Researcher: The target is a YdhG-like domain-containing protein from Armatimonadota. The site is a patch of strands with neighbouring loops and helices, and the binder is a nanobody, numbered sequentially rather than by an antibody scheme.

Target: MRAEPAKTVDEYISQIQSEESRKALESLRIIIRSEIPEAQEVISYGIPTFKFYGMLVSFAAFKNHCSLFPGHTVAEFEKQLSGYKTSKGTIQFLPEDPLPESLVRAIVRRRSQENRQAYEAKNVKISPVEGNPQ

Starting nanobody: QVQLVETGGGSVQAGDSLTLSCAASERTDNIFSVGWYRQVPGKEREPVAALILIDGSTNYADSVEGRFTISRDNAKNTMYLRMSSLKPEDTAVYYCAAARPGGSLGTTKYWGQGTQVTVSS

Predicted starting complex, target first:
């Protein structure tokens, strides 16, 4: 019998048996939350996801590794990610060899800037009183 | 329980194109990724293409990159594999798969029953 899908990030992390993976994901969660305190924390597609003017980043633990899902920004950090296995929207890492905090912050900051800029470009011709769509 | 049904298989000539479809029986709100695998008799099932649903990123086996395209129609719960420039080496049973993160239990996968693709030289 497989585990039920988590409905909150707390539930997701509590279901992880590997201590190393739990610590790695909680560390990511703390870093992201401190970098963008306004970001909304949800479960999307079955995994922890932060939203800030749209999709910010997601992360997950798997049997043999953890992943950060920053989307297209993987390509922009190719040099800094040379020690990690990557694909077009995914950065894989071992729990015992986590991404450097400064790199995680840089990735998240880039994502937040892109999201905000995209929102502003979409809404630049809209009255200031319309407010932030949520 | 999610059931996956592949359609679109058949016999074609080398150089032809073919599109496979995979329909899901239920909503797939907690599905992390979908993909296509293939199996030649006597060999292990191998990955062909994958689509990560949360960001739309795709991965392809080296042998099919540039020729095959995976896509999804969210409204219809249907995934596609468009295969162009087919080669006899692409002959196999093609399976669609959907994966759900299982936390500490690992990733749970759901498989279709397969559809045959035969490419004649």
């Amino acid at each position: 019998m497989r585990a039920e899908p988590a409905k909150t990030v707390d539930e997701y992390i509590s279901q992880i048996q590997s201590e190393e993976s739990r610590k790695a994901l909680e560390s990511l969660r703390i870093i992201i939350r401190s970098e963008i305190p306004e970001a909304q924390e949800v479960i999307s597609y079955g995994i922890p996801t932060f939203k800030f003017y749209g999709m910010l980043v997601s992360f997950a633990a798997f049997k043999n590794h953890c992943s950060l899902f920053p989307g297209h920004t993987v390509a922009e950090f190719e040099k800094q990610l040379s020690g990690y296995k990557t694909s077009k929207g995914t950065i894989q890492f071992l729990p015992e060899d986590p991404l450097p905090e400064s790199l995680v912050r840089a990735i998240v900051r880039r994502r937040s800037q892109e999201n905000r800029q995209a929102y502003e470009a979409k809404n630049v011709k809209i009255s200031p009183v319309e407010g932030n769509p949520q | 329980q999610v059931q996956l049904v592949e359609t679109g298989g058949g016999s074609v000539q080398a150089g032809d194109s073919l599109t496979l479809s995979c329909a899901a029986s239920e909503r797939t709100d907690n599905i992390f990724s979908v993909g296509w695998y293939r199996q030649v008799p006597g060999k292990e099932r191998e990955p062909v293409a994958a689509l990560i649903l949360i960001d739309g990123s795709t991965n392809y086996a080296d042998s099919v990159e540039g020729r095959f395209t995976i896509s999804r129609d969210n409204a219809k719960n249907t995934m596609y594999l468009r295969m162009s420039s087919l080669k006899p080496e692409d002959t196999a049973v093609y399976y669609c798969a959907a994966a759900r993160p299982g936390g500490s239990l690992g990733t749970t996968k759901y498989w279709g029953q397969g559809t045959q693709v035969t490419v004649s030289s």

Modeller: Every structure and binding outcome here is predicted, not measured. The starting nanobody has no reliable pose, so its contacts are unknown. Each step is compared with the baseline, the best design so far.

Researcher: Step 1 changes isoleucine 31 to threonine in the binder's first binding loop, CDR1. I only have budget for variants that improve binding. Does it qualify?

Modeller: It doesn't; predicted binding goes down. Threonine is smaller and more polar, but the pose remains uncertain, so no contact explains the loss.

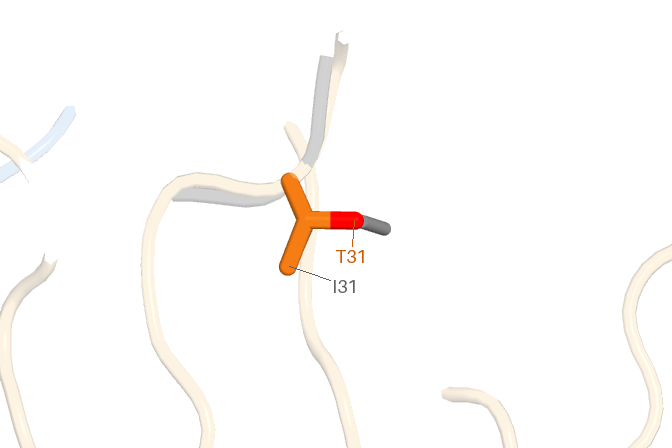
Isoleucine 31 to threonine, with the old binder overlaid on the new pose, the old side chain gray and the new orange; target residues, otherwise blue, are too distant to draw. Only one of the repeated predictions is pictured each time, with dashes for its possible hydrogen bonds; the discussion ignores those that don't recur across predictions.

Researcher: Step 2 changes aspartate 55 to glutamine in CDR2 and threonine 107 to histidine in CDR3. Does that weaken or strengthen the grip?

Modeller: Neither; the modelled grip is essentially unchanged. Losing a charge and adding a ring leave the placement unresolved.

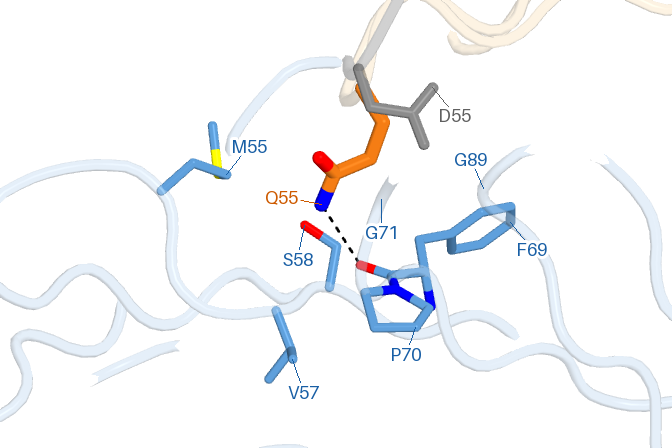
Aspartate 55 to glutamine, with target residues including Met55, Phe69 and Gly71.

Researcher: Step 3 is proline 101 to lysine in CDR3. Does it improve complementarity?

Modeller: No, computed binding worsens. A rigid residue becomes flexible and positive, but without a trustworthy pose I can't say which property matters.

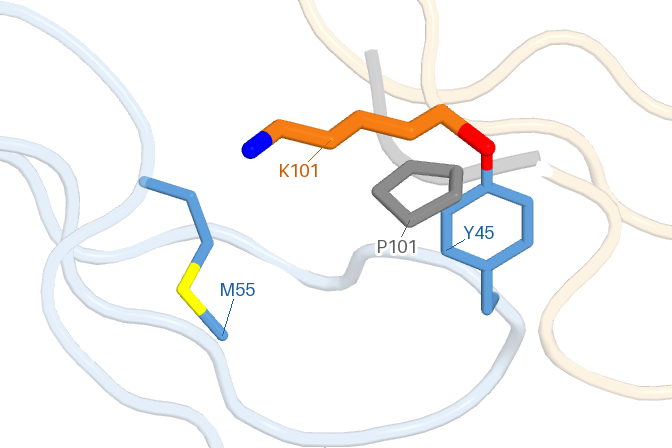
Proline 101 to lysine, with target Tyr45 and Met55 and the old binder overlaid on the new pose.

Researcher: Step 4 pairs leucine 53 to glutamate in CDR2 with tyrosine 110 to histidine in CDR3. Does this bind less or more avidly than the baseline?

Modeller: Less avidly, by prediction. Both positions become more polar, but there are no dependable contacts, and neither substitution can be blamed alone.

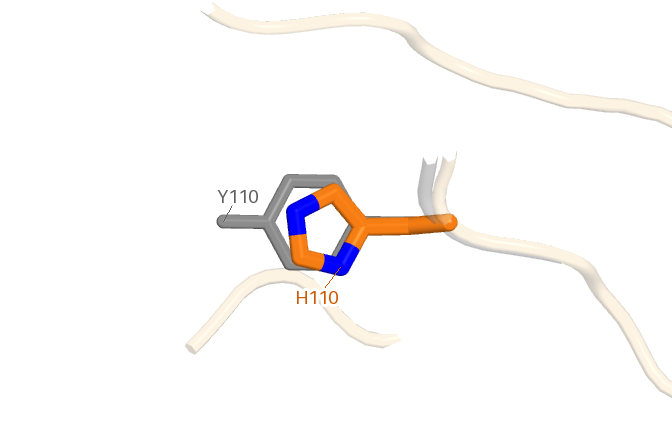
Tyrosine 110 to histidine, with the old binder overlaid on the new pose and no target residue in range.

Researcher: Step 5 changes proline 101 to arginine and glycine 102 to asparagine in CDR3. Is that worth my budget?

Modeller: It isn't; expected binding falls. Replacing proline and glycine may alter how the loop bends, though no reliable complex supports that inference.

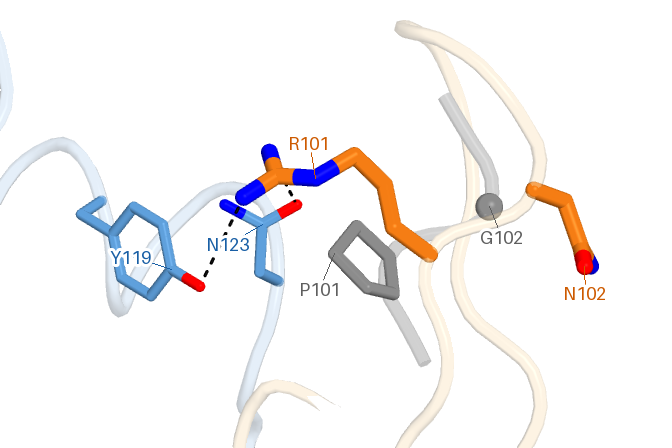
Proline 101 to arginine and glycine 102 to asparagine, with target Tyr119 and Asn123 and the old binder overlaid on the new pose.

Researcher: Step 6 makes two CDR2 substitutions, aspartate 55 to glutamate and serine 57 to threonine. What happens to the grip?

Modeller: It is predicted to stay about the same. Each side chain gains a carbon while keeping its chemistry, and the pose stays unsettled.

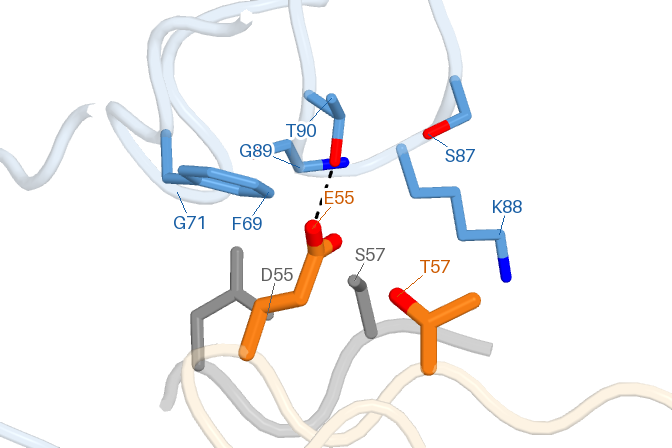
Aspartate 55 to glutamate and serine 57 to threonine, with target residues including Phe69, Gly71 and Lys88.

Researcher: Step 7 is phenylalanine 32 to arginine in CDR1. Does the fit improve?

Modeller: No, modelled binding worsens. The position may prefer an aromatic ring to a charged chain, although I can't assign contacts to either.

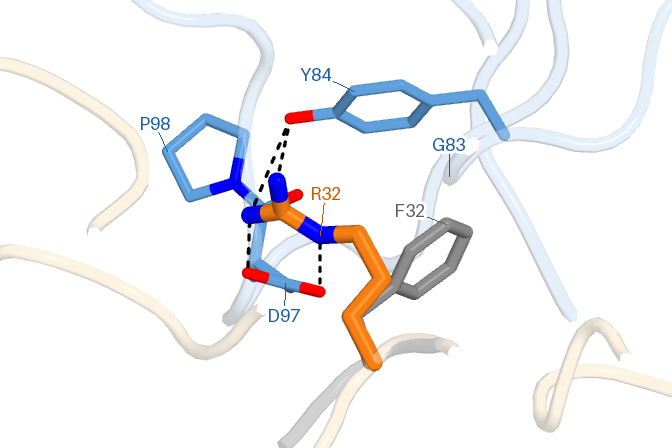
Phenylalanine 32 to arginine, with target residues including Tyr84 and Asp97 and the old binder overlaid on the new pose.

Researcher: Step 8 combines leucine 53 to lysine in CDR2 with threonine 108 to glutamine in CDR3. Less avid or more?

Modeller: Less avid in the prediction, again with no clear placement. Both pairs that put a charge at 53 lose, hinting at a hydrophobic preference, but their partner substitutions could be responsible.

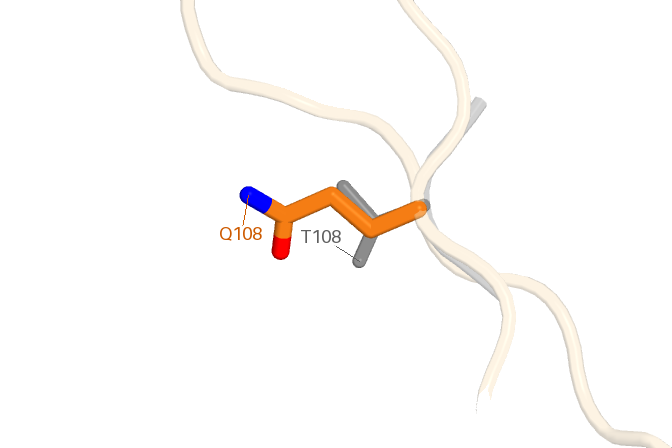
Threonine 108 to glutamine, with the old binder overlaid on the new pose and no target residue nearby.

Researcher: Step 9 is tyrosine 110 to valine in CDR3. Does it qualify as an improvement?

Modeller: It doesn't; computed binding is flat and the pose uncertain. The ring seems dispensable here. The starting nanobody is still the baseline.

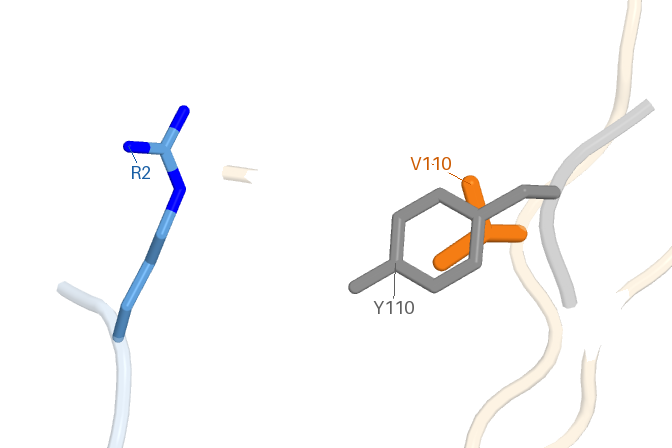
Tyrosine 110 to valine, with target Arg2.

Researcher: Step 10 is glycine 106 to aspartate in CDR3. Does it loosen or tighten the grip?

Modeller: It tightens the predicted grip, and a credible pose emerges. Asp106 makes no consistent contact with the target, so direct contacts don't explain the gain. Replacing a flexible glycine may restrict the loop to a useful shape. Asp106 joins the baseline.

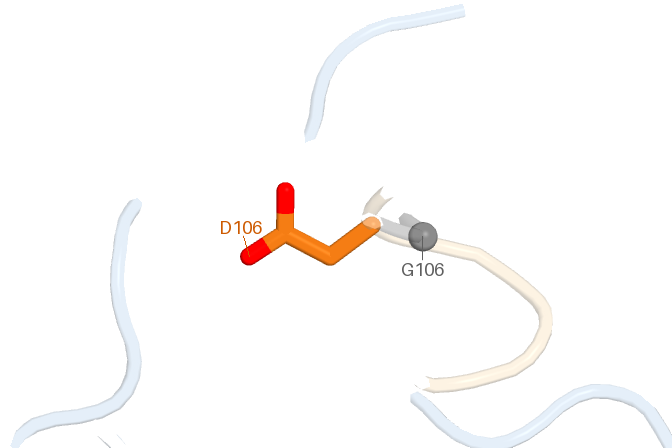
Glycine 106 to aspartate, with the old binder overlaid on the new pose and no target residue close enough to draw.

Researcher: Step 11 changes isoleucine 31 to valine in CDR1 and glycine 102 to isoleucine in CDR3. Ile31 grazes target Tyr45, while Gly102 brushes target Ala61 and Phe62. Is complementarity better?

Modeller: No, predicted binding worsens, and the pose becomes unreliable. A branched side chain at 102 might crowd the loop, or trimming 31 might matter, as the earlier threonine suggests. The pair doesn't separate these possibilities.

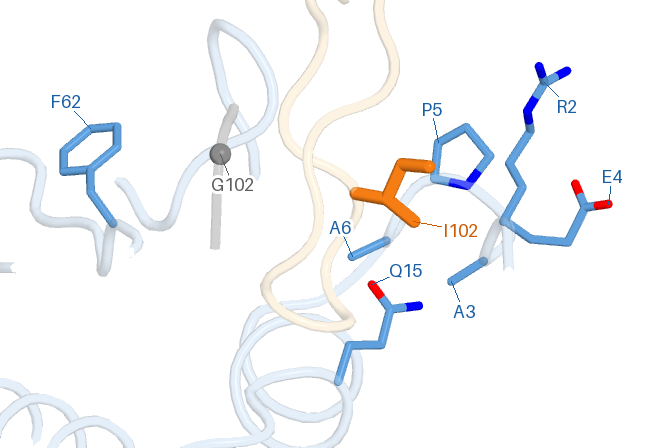
Glycine 102 to isoleucine, with the variant overlaid on the earlier pose and target residues including Gln15 and Phe62.

Researcher: Step 12 is aspartate 29 to lysine in CDR1. The backbone of Asp29 hydrogen-bonds to the backbone of target Tyr45 and Gly46. Does the variant bind less or more avidly?

Modeller: Less avidly, as modelled, and it has no dependable pose. Lysine has the same backbone groups, so the effect is probably indirect: the longer, oppositely charged side chain may disturb the loop that presents them. Asp29 stays.

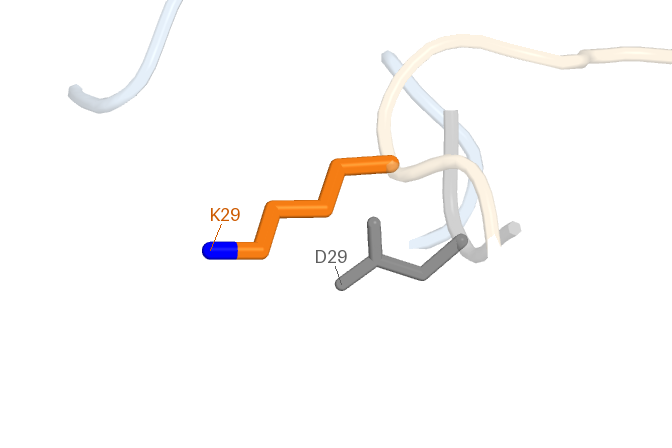
Aspartate 29 to lysine, with no target residue near enough to show.

Researcher: Step 13 changes serine 57 to valine in CDR2 and proline 101 to glycine in CDR3. Ser57 has no persistent contact, and Pro101 rests against target Gly46 and Ile47. Does this earn a place in the budget?

Modeller: It does; predicted binding goes up, and both substitutions carry forward. Val57 lies against target Gly71, Lys88 and Gly89, while Gly101 only skims target Tyr12, Gly46, Ile47 and Phe62. Binder Asn59 gains a hydrogen bond to the backbone of target Lys88, and binder Arg100 and Thr108 leave target Pro5 and Arg2, respectively. Valine may supply nonpolar packing while glycine lets CDR3 resettle, but neither can take sole credit.

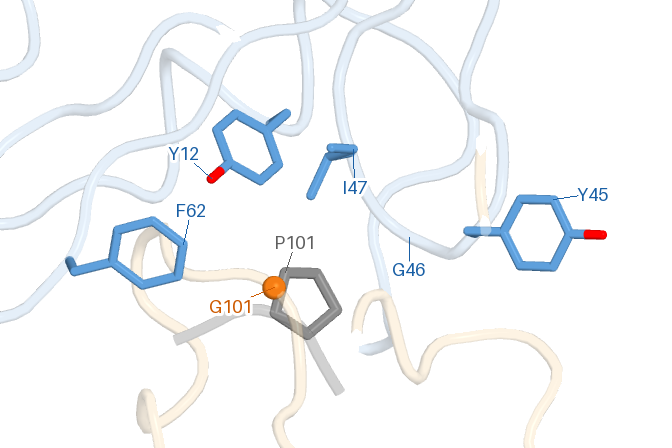
Proline 101 to glycine, with target Tyr12, Tyr45, Gly46, Ile47 and Phe62.

Researcher: Step 14 is isoleucine 52 to leucine in CDR2, where Ile52 sits against target Phe69. Weaker grip or stronger?

Modeller: Stronger, by computation, so Leu52 enters the baseline. It keeps Phe69 and also reaches target Gly89. Nearby, binder Ile54 leaves target Ser44 and gains target Ile47 and Phe69. Moving the side chain's branch outward probably lets CDR2 sit more snugly on this hydrophobic patch.

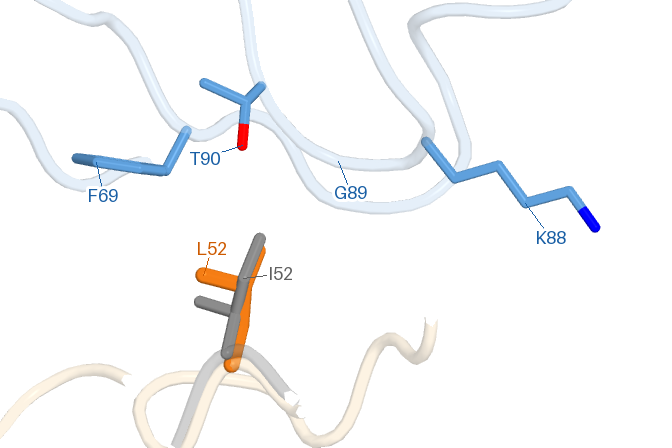
Isoleucine 52 to leucine, with target Phe69, Lys88, Gly89 and Thr90.

Researcher: Step 15 changes leucine 52 to glutamine in CDR2 and glycine 101 to tyrosine in CDR3. Leu52 contacts target Phe69 and Gly89, and the Gly101 backbone now hydrogen-bonds to target Tyr12. Does complementarity improve?

Modeller: No, predicted binding is far worse, and the baseline stands. Gln52 still meets Phe69 and hydrogen-bonds to target Thr90 and the Gly89 backbone. Tyr101 presses against target Tyr12 and Ile47, with hydrogen bonds to Tyr12 and the target's Ala61 backbone. Binder Asp106 also reaches target Lys63.

However, binder Phe32 loses target Ile47 and Phe69, and binder Ile54 trades target Ile47 for Ser44. My inference is that the added hydrogen bonds, which must replace bonds to water, cannot repay the lost hydrophobic packing. Either substitution, or both, could cause this.

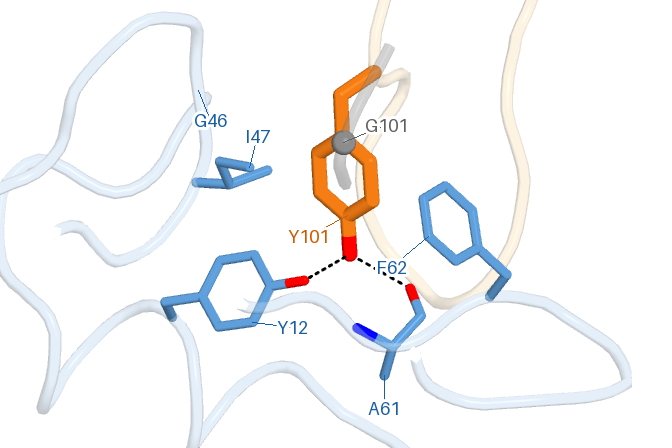
Glycine 101 to tyrosine, with target Tyr12, Gly46, Ile47, Ala61 and Phe62.

Researcher: Step 16 changes phenylalanine 32 to tyrosine in CDR1 and leucine 105 to threonine in CDR3. Phe32 nestles against target Ile47, Phe62 and Phe69, while Leu105 just grazes target Lys63. Less or more avid than the baseline?

Modeller: More avid, as predicted, and both are kept. Tyr32 holds the same partners, and Thr105 has no lasting target contact. Tyrosine preserves the aromatic packing, and threonine may better suit a position with little to bury, but the contacts don't reveal the source of the gain.

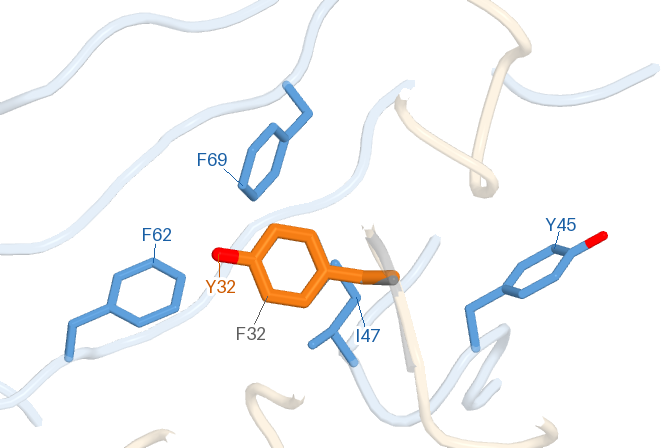
Phenylalanine 32 to tyrosine, with target Tyr45, Ile47, Phe62 and Phe69.

Researcher: Which design is best overall?

Modeller: That one, carrying Tyr32, Leu52, Val57, Gly101, Thr105 and Asp106. It has a confidently modelled interface and is predicted to bind far better than the start.

Final nanobody: QVQLVETGGGSVQAGDSLTLSCAASERTDNIYSVGWYRQVPGKEREPVAALLLIDGVTNYADSVEGRFTISRDNAKNTMYLRMSSLKPEDTAVYYCAAARGGGSTDTTKYWGQGTQVTVSS

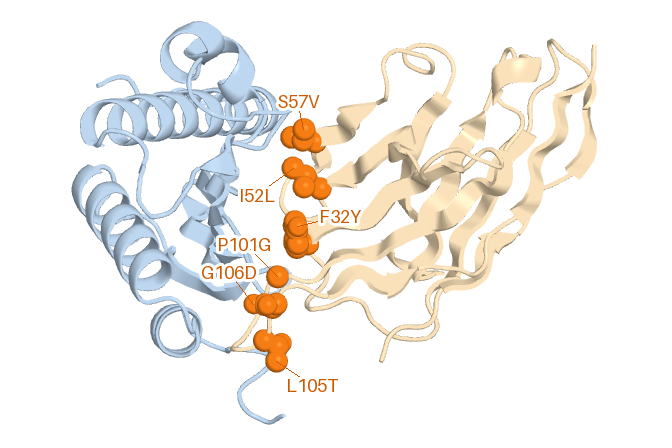
The whole final complex, with the target pale blue, the binder pale orange and side chains that differ from the start as orange spheres.

Researcher: What does this target want from a binder?

Modeller: The predictions favor covering its hydrophobic patch. An aromatic ring at binder position 32 meets target Ile47, Phe62 and Phe69, while the binder's aliphatic Leu52, Leu53 and Ile54 together cover target Tyr45, Ile47, Met55 and Phe69. A compact nonpolar residue at binder position 57 extends the packing to target Gly71, His72, Lys88 and Gly89.

Polar contacts surround that patch. Binder Asp29 pairs backbones with target Gly46, binder Asp55 and Asn59 hydrogen-bond to the target backbone at Gly71 and Lys88, respectively, and the binder's framework Glu65 forms a salt bridge with that lysine. In CDR3, the Gly101 backbone bonds to target Tyr12, while Ser104 and Thr107 rest on target Gln15 and Phe62. Aspartate is favored over glycine at binder position 106, apparently indirectly.

On the binder, the predictions argue against lysine at 29 or 101, arginine at 32 and threonine at 31. Less certainly, because those substitutions come in pairs, they disfavor glutamine at 52, charge at 53 and bulk at 101 or 102. Above all, they favor preserving hydrophobic packing over adding hydrogen bonds at its expense.